# A minibinder against the biofilm growth-associated repressor

An arginine near the N terminus of the biofilm growth-associated repressor from Rhodobacterales hydrogen-bonds to the backbone of a 78-residue minibinder. It lies at one end of a largely helical, hydrophobic site. All structures here are computed, and each verdict rests on a predicted interface rather than a measured affinity.

Target sequence: MRDETISIAQRTAPLAEDTAQYLKTLGHAGRLMIMCHLANGEKSVGDLEELLGIRQSAVSQQLGRLRAEGMVRTRRSGKAIYYSLSDNRAIDAINCVLQHDA

Starting binder: SPLFEGLSEEEQNALGIILIAQAIGYMKAKKLKKKGASEKTMKKVIKKLYKFFAKKYPDIKKYTSEKEFVKIVMKVLQ

Co-folded model of the target and the binder:
């Protein structure tokens, strides 16, 4: 049985660079939009190009940043690569923000 | 990410929600900073996000206060 509750400050203080990188990676409008679309199910790069109205290279660059932070994962199916959220606990938080547009 | 390693499932869930809320606060405050807004104005936006998420996910209050939440975001903005 655990006797103490870890605070966010206790967790992030020794991981300051990791914390900054996480916040800066996800705290980006384009990357948040990608995460919003992936909250509705896996998408190919082509799907995201169409949904976002930007070129494949720009989508791929943003996905690379998200993948490096472990926020998305990939699944190959033939020639296509499908992206999905690797962190299910983020789905509700993202959807909640989108619904409130606060 | 090393942020989640060694934590219980409950802790990982709460931390994930907190970090996403903070990332959104970072994005909004950074936009305000580019427009020349004061730290007071930036903190106000981040405080509103904490209150919103704490109402929706009350369990995050076990893991962070409003003061801690805001402080971490403001440090990353610097």
């Amino acid at each position: 049985m655990r006797d103490e509750t870890i605070s966010i400050a206790q967790r992030t203080a020794p991981l300051a660079e990791d914390t900054a990188q996480y916040l800066k990676t996800l705290g980006h409008a384009g990357r948040l939009m990608i995460m919003c679309h992936l909250a509705n199910g896996e998408k190919s790069v082509g799907d995201l190009e169409e949904l976002l109205g930007i070129r494949q290279s720009a989508v791929s660059q943003q996905l690379g940043r998200l993948r490096a932070e472990g926020m998305v994962r990939t699944r190959r199916s033939g020639k296509a690569i499908y992206y999905s959220l690797s962190d299910n606990r983020a789905i509700d938080a993202i959807n909640c923000v989108l619904q409130h547009d606060a | 990410s090393p942020l989640f390693e060694g934590l219980s499932e409950e802790e990982q869930n709460a931390l994930g929600i907190i970090l996403i809320a903070q990332a959104i606060g970072y994005m909004k405050a950074k936009k305000l900073k580019k427009k020349g807004a004061s730290e007071k104005t930036m903190k106000k936006v981040i405080k509103k996000l904490y209150k919103f998420f704490a109402k929706k996910y009350p369990d995050i209050k076990k893991y962070t206060s409003e003061k801690e939440f805001v402080k971490i975001v403001m440090k990353v903005l610097q």

Each candidate mutates the running best, initially the starting binder, and replaces it only if predicted to be better. Mutated residues always belong to the binder.

## Lys28 to Pro

Lys28, in helix 1, grazes target Ala102. There is reason to expect that proline makes binding far weaker. No reliable pose emerges, plausibly because proline lacks a backbone NH and disrupts the main contact helix.

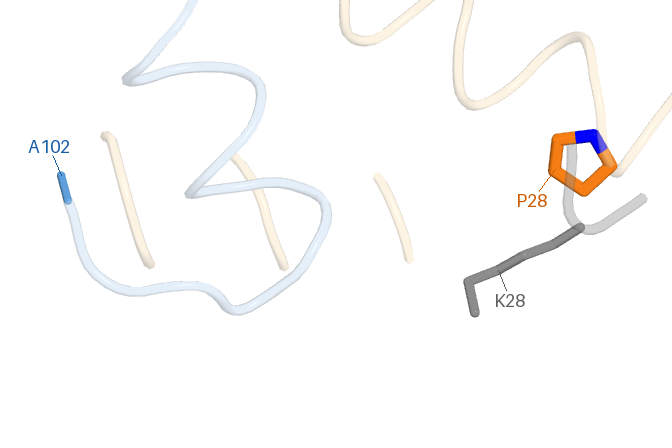
Lys28 to Pro near target Ala102, with the old side chain gray, the new one orange and target residues blue. Dashes in these pictures mark polar contacts in a single prediction; the description keeps to bonds found in a majority of the models.

## Gly16 to Asp and Ala23 to Met

In helix 1, Gly16 has no consistent target contact, while Ala23 rests against target Leu23 and Leu26. In silico, this variant's affinity falls steeply, and its placement is uncertain. Methionine may crowd the leucines, but the two mutations cannot be judged separately.

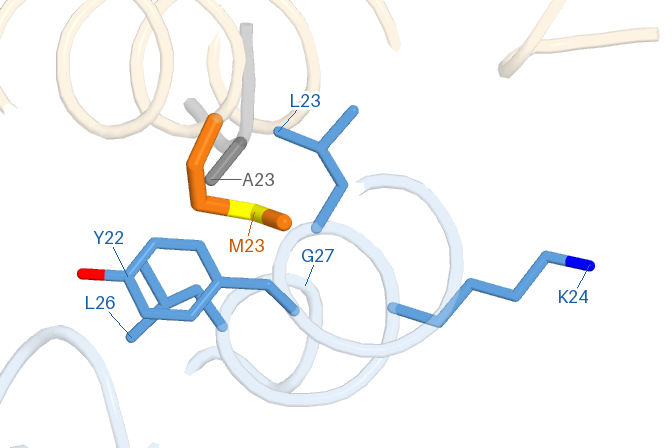
Ala23 to Met beside target Tyr22, Leu23 and Leu26.

## Leu3 to Ala

Leu3, in the N-terminal loop, lies against target Leu15, Asp18 and Tyr22, and its backbone hydrogen-bonds to target Arg11. The predicted consequence of alanine is greatly weakened binding, with no dependable pose. A methyl group probably covers too little surface to anchor the loop.

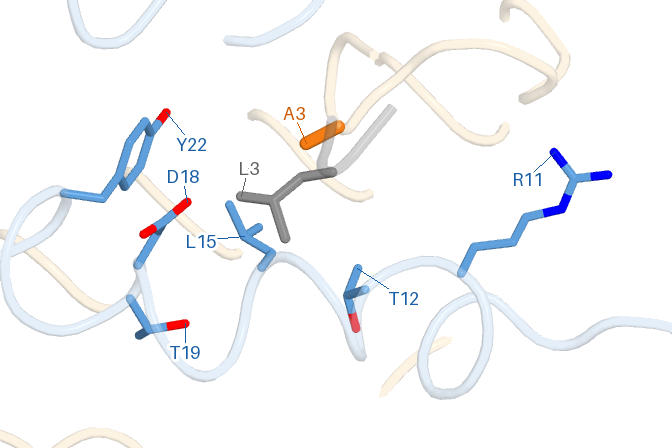
Leu3 to Ala with target Arg11, Leu15, Asp18 and Tyr22.

## Ala23 to Val

Ala23, facing target Leu23 and Leu26, now changes alone. The sequence containing valine is modelled to bind far more loosely and finds no convincing position. Like the methionine-containing candidate, this suggests limited room, although valine also favors helices less than alanine does.

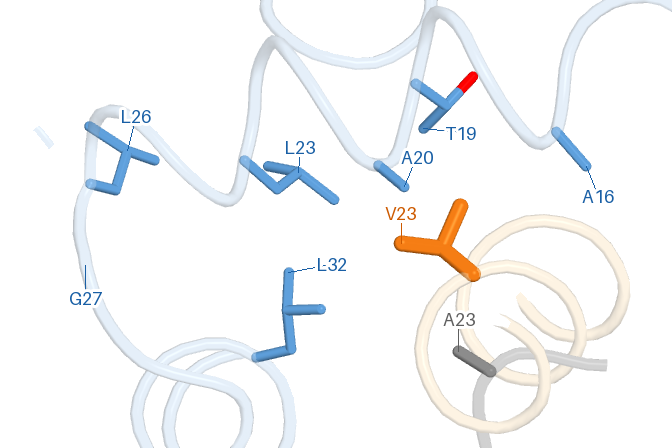
Ala23 to Val among target Leu23, Leu26 and Leu32.

## Gln22 to Phe

Gln22, in helix 1, contacts target Leu23. The computed effect of phenylalanine on binding is strongly detrimental. Without a trustworthy pose the cause is unclear, but a rigid ring may not fit where flexible glutamine does.

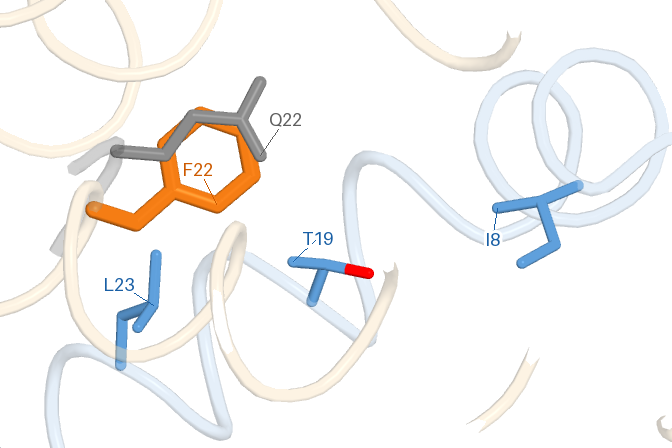
Gln22 to Phe near target Ile8, Thr19 and Leu23.

## Thr64 to Gln

Thr64, in the loop after helix 3, touches target Ile8. Against the running best, glutamine is predicted to make a much poorer binder. The complex is poorly defined; perhaps compact threonine suits the nonpolar isoleucine better than a longer amide.

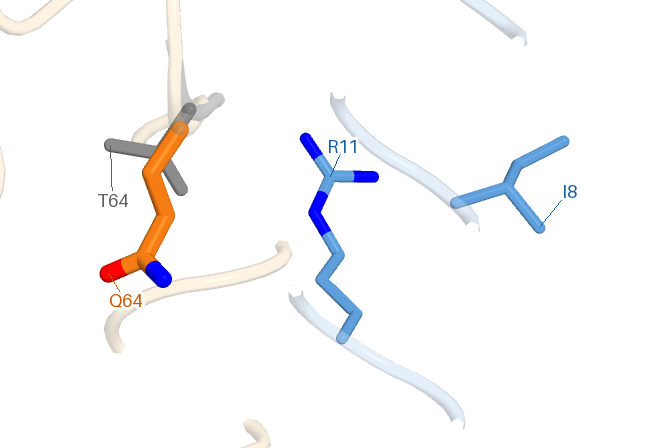
Thr64 to Gln with target Ile8 and Arg11.

## Glu11 to Leu and Leu15 to Ile

In helix 1, Glu11 meets target Ile6, and Leu15 meets target Ile8. These mutations together are expected to make binding much weaker. No credible pose results, so either the lost charge or the altered branching could be responsible.

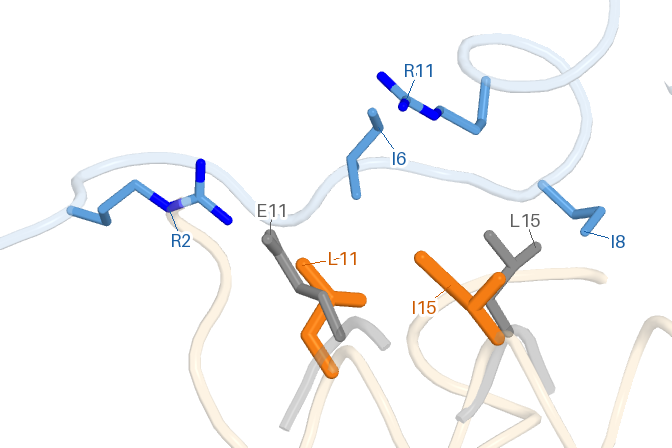
Glu11 to Leu and Leu15 to Ile, overlaid on the earlier design's pose, with target Ile6, Ile8 and Arg11.

## Gln12 to Glu

Gln12, in helix 1, only brushes target Arg89. In silico, the glutamate variant's affinity declines sharply, and its docking is unresolved. An acid beside an arginine looks attractive, and the contacts do not explain the result.

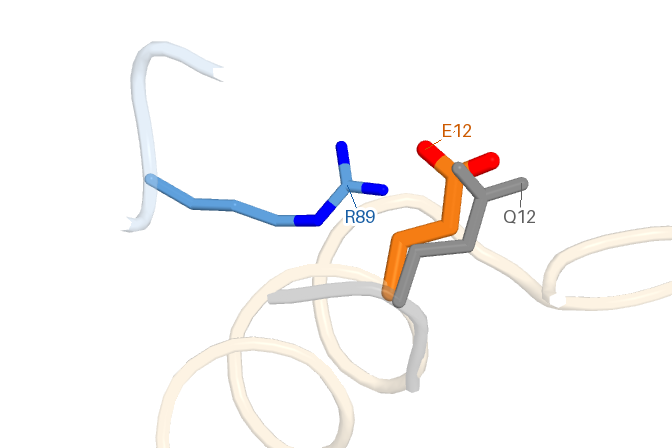
Gln12 to Glu, overlaid on the earlier design's pose, beside target Arg89.

## Tyr57 to Lys

Tyr57, in the loop after helix 2, hydrogen-bonds to the backbone of target Asp92 and Ala93 and leans on the latter. The predicted consequence of lysine is strengthened binding, and this candidate becomes the running best.

Lys57 lies against target Cys96, and binder Phe53 shifts from target Ala93 to Cys96. A flexible cation may suit the neighborhood of target Asp92, though no salt bridge appears in this model.

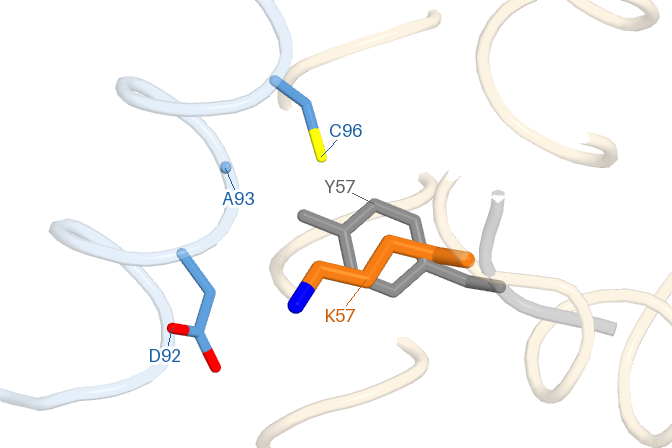
Tyr57 to Lys with target Asp92, Ala93 and Cys96.

## Tyr26 to Ser

Tyr26, in helix 1, packs against target Lys24. The sequence containing serine is predicted to bind far more loosely, without a settled pose. Serine presumably cannot replace the broad surface that a ring offers lysine's aliphatic stem.

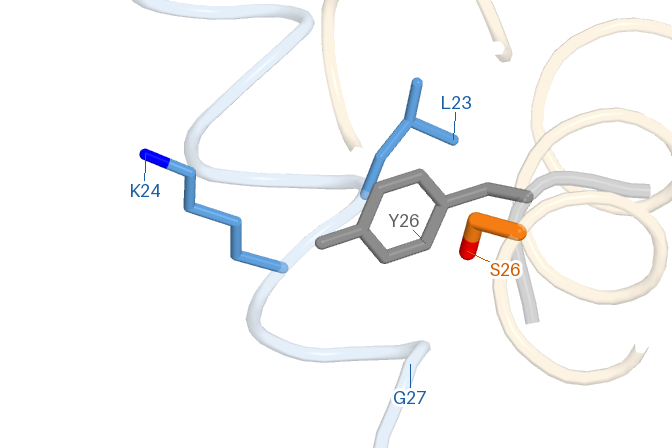
Tyr26 to Ser with target Leu23, Lys24 and Gly27.

## Gly16 to His

In the running best, Gly16 lightly touches target Tyr22 and Arg89. The computed effect of histidine on binding is favorable, and the mutation is kept.

His16 reaches target Asp87, Arg89 and Ala90. Binder Gln12 now packs against target Arg89, and binder Lys57 forms a salt bridge with target Asp92, while binder Phe4 and Leu19 each lose a contact. Histidine probably fills vacant space and steadies the helix. Aspartate, tried earlier in a pair, might instead repel target Asp87.

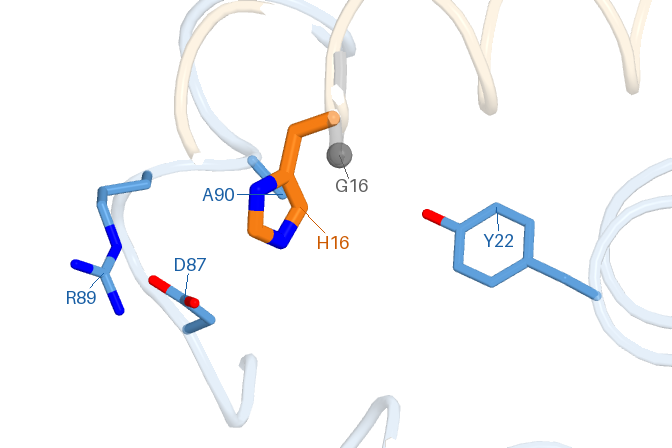
Gly16 to His with target Tyr22, Asp87, Arg89 and Ala90.

## Tyr63 to Leu

Tyr63, in helix 3, shares a backbone hydrogen bond with target Ile8. Against the running best, leucine is predicted to give a poorer binder. That bond survives, Leu63 touches target Thr5, and binder His16 gains a hydrogen bond to target Asp87, so the contacts leave the decline unexplained.

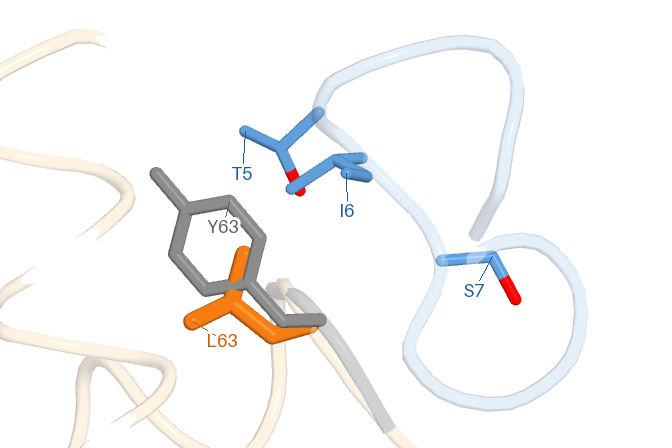
Tyr63 to Leu with target Thr5, Ile6 and Ser7.

## Leu7 to Gly

Leu7, in the N-terminal loop, rests on target Arg11. There is reason to expect that glycine makes binding far weaker. No reliable pose remains, perhaps because glycine both uncovers the arginine and loosens the loop that holds it.

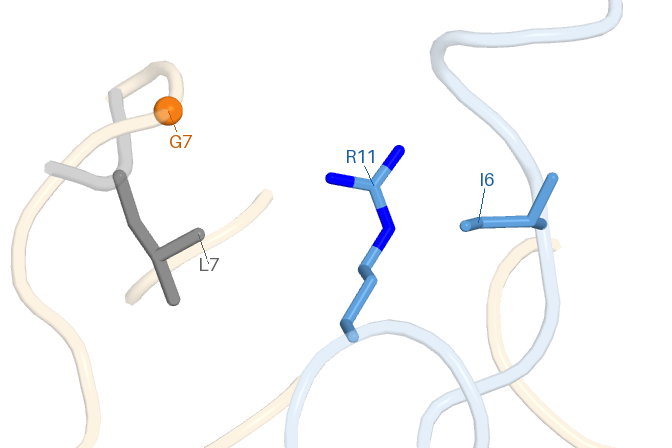
Leu7 to Gly with target Ile6 and Arg11.

## Pro2 to Tyr and Ile72 to Trp

Pro2, in the N-terminal loop, contacts target Asp18 and accepts a backbone hydrogen bond from target Arg11. Ile72, in helix 4, touches target Ile8. In silico, the double variant's affinity drops far below that of the running best.

Tyr2 loses the hydrogen bond and merely skims target Leu15 and Asp18. Trp72 meets target Thr19 instead of Ile8, which also loses contact with binder Thr64. Either disturbance could account for the drop.

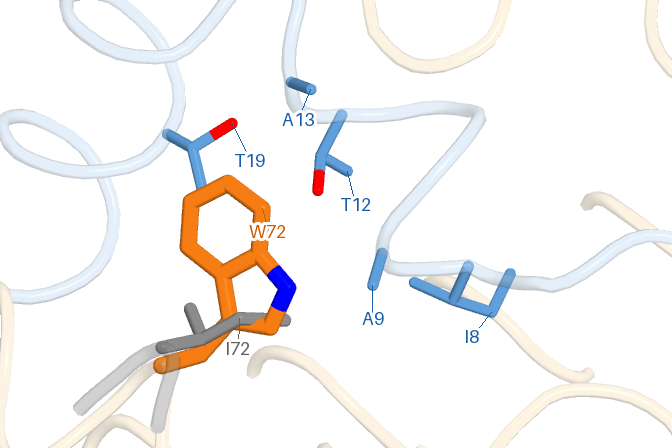
Ile72 to Trp with target Ile8, Ala9, Thr12 and Thr19.

## Ile17 to His and Phe53 to Leu

Ile17, in helix 1, touches target Ala93, while Phe53, in helix 2, covers target Cys96 and Val97. The modelled consequence of the pair is strengthened binding, and both are carried forward.

His17 spans target Asp92, Ala93 and Cys96, whereas Leu53 makes only glancing contact. Binder Ile20 reaches target Val97 and binder His16 hydrogen-bonds to target Asp87, though some peripheral contacts vanish. The smaller leucine may make room for histidine, but neither mutation is tested alone.

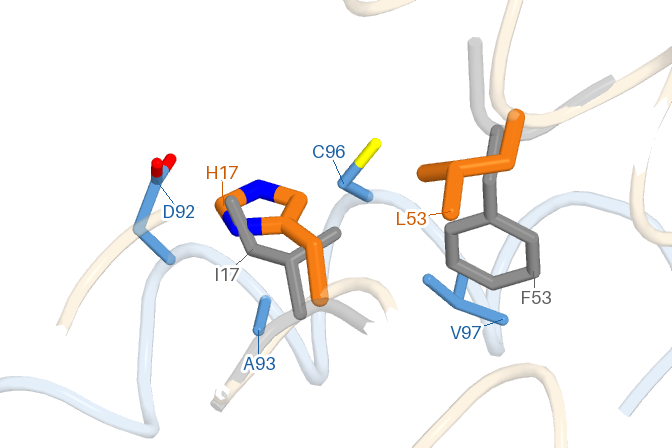
Ile17 to His and Phe53 to Leu with target Asp92, Ala93, Cys96 and Val97.

## Leu7 to Ile and Val76 to Ala

Leu7 now contacts target Ile6 and Arg11, and Val76, in helix 4, meets target Ala20, Leu23 and Lys24. The sequence containing both mutations is predicted to bind more loosely.

Ile7 loses target Ile6, Ala76 loses target Lys24, and binder Pro2 slips off target Leu15 and Asp18. Contacts gained elsewhere apparently fail to compensate, and either mutation could be the cause.

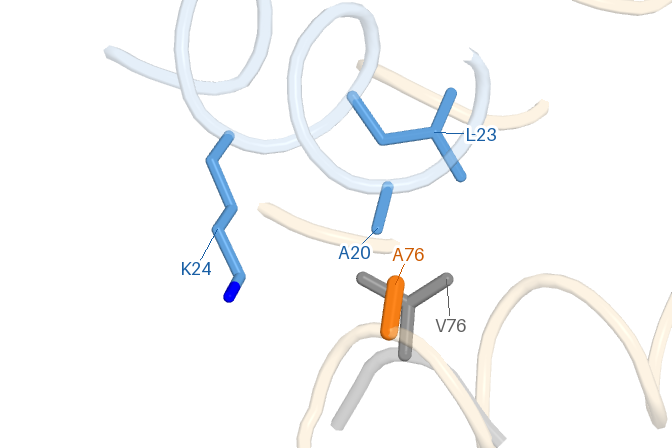
Val76 to Ala with target Ala20, Leu23 and Lys24.

## Leu7 to Met

Leu7, against target Ile6 and Arg11, now changes alone. The computed effect of methionine on binding is roughly neutral, so leucine stays. Met7 retains only the arginine contact. Taken with glycine and isoleucine, this suggests that covering target Arg11 matters more than touching Ile6, and that branching near the backbone may be unhelpful.

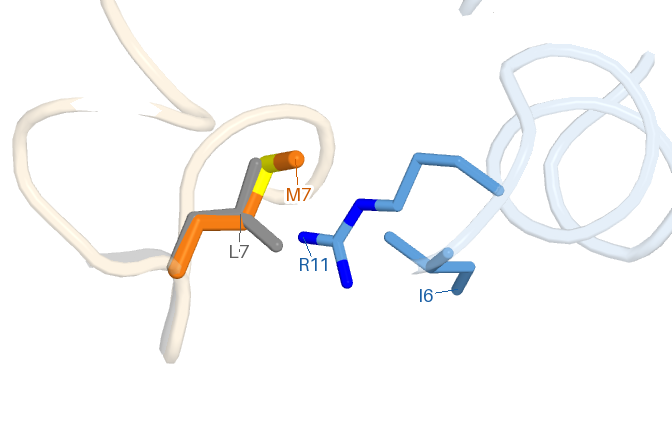
Leu7 to Met with target Ile6 and Arg11.

## Leu19 to Met and Lys56 to Arg

Leu19, in helix 1, contacts target Tyr22, and Lys56, in helix 2, contacts target Cys96. Against the running best, the pair is predicted to leave binding about unchanged, and it is not adopted.

Met19 adds target Thr19, and Arg56 hydrogen-bonds to the backbone of target Cys96. These gains may be offset as binder Ile24 leaves target Val97 and binder Glu68 leaves target Ile8.

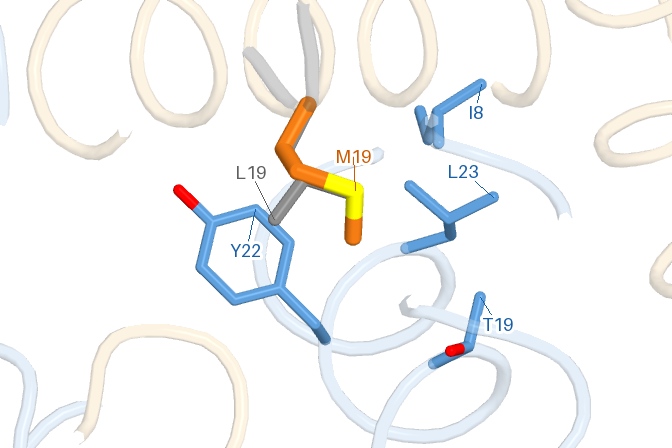
Leu19 to Met with target Ile8, Thr19, Tyr22 and Leu23.

## The resulting design

The overall best carries Gly16 to His, Ile17 to His, Phe53 to Leu and Tyr57 to Lys. It is predicted to bind far better than the starting binder, with a confidently modelled interface.

Final binder: SPLFEGLSEEEQNALHHILIAQAIGYMKAKKLKKKGASEKTMKKVIKKLYKFLAKKKPDIKKYTSEKEFVKIVMKVLQ

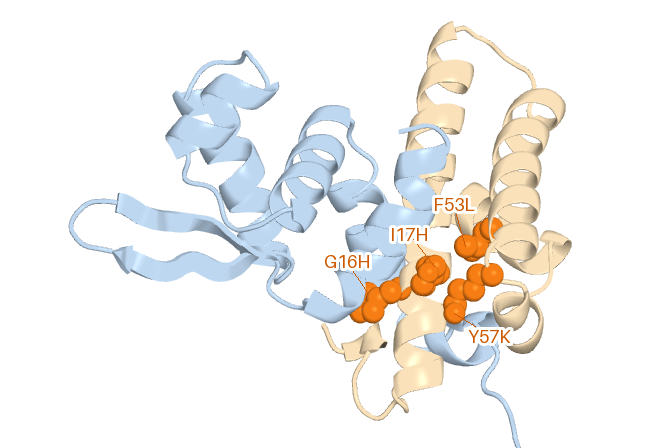
The whole final complex, with the target pale blue, the binder pale orange and side chains that differ from the start as orange spheres.

## What the predictions favor

At the target's N-terminal end, the predictions favor a binder loop whose backbone engages target Arg11, supported by leucine at binder position 3 and leucine or methionine at 7. Target Ile8 sits among binder Leu15, Ile18, Thr64 and Ile72, and is best served by keeping Tyr63 as its backbone partner.

In the middle, target Leu23, Lys24 and Leu26 appear to want close shape matching: small alanine at binder position 23, glutamine at 22 and an aromatic ring at 26.

Every retained mutation lies near the stretch from target Asp87 to Val97. Here the models prefer binder His16, Lys57, and His17 together with Leu53, while binder Ile20 and Ile24 supply hydrophobic packing. Lys57 has no steady target contact in the final model, so its benefit may be indirect.

The predictions argue against proline within helix 1, extra bulk at binder positions 22 and 23, glutamate at 12, glutamine at 64, and stripping down the side chains at 3, 7 or 26.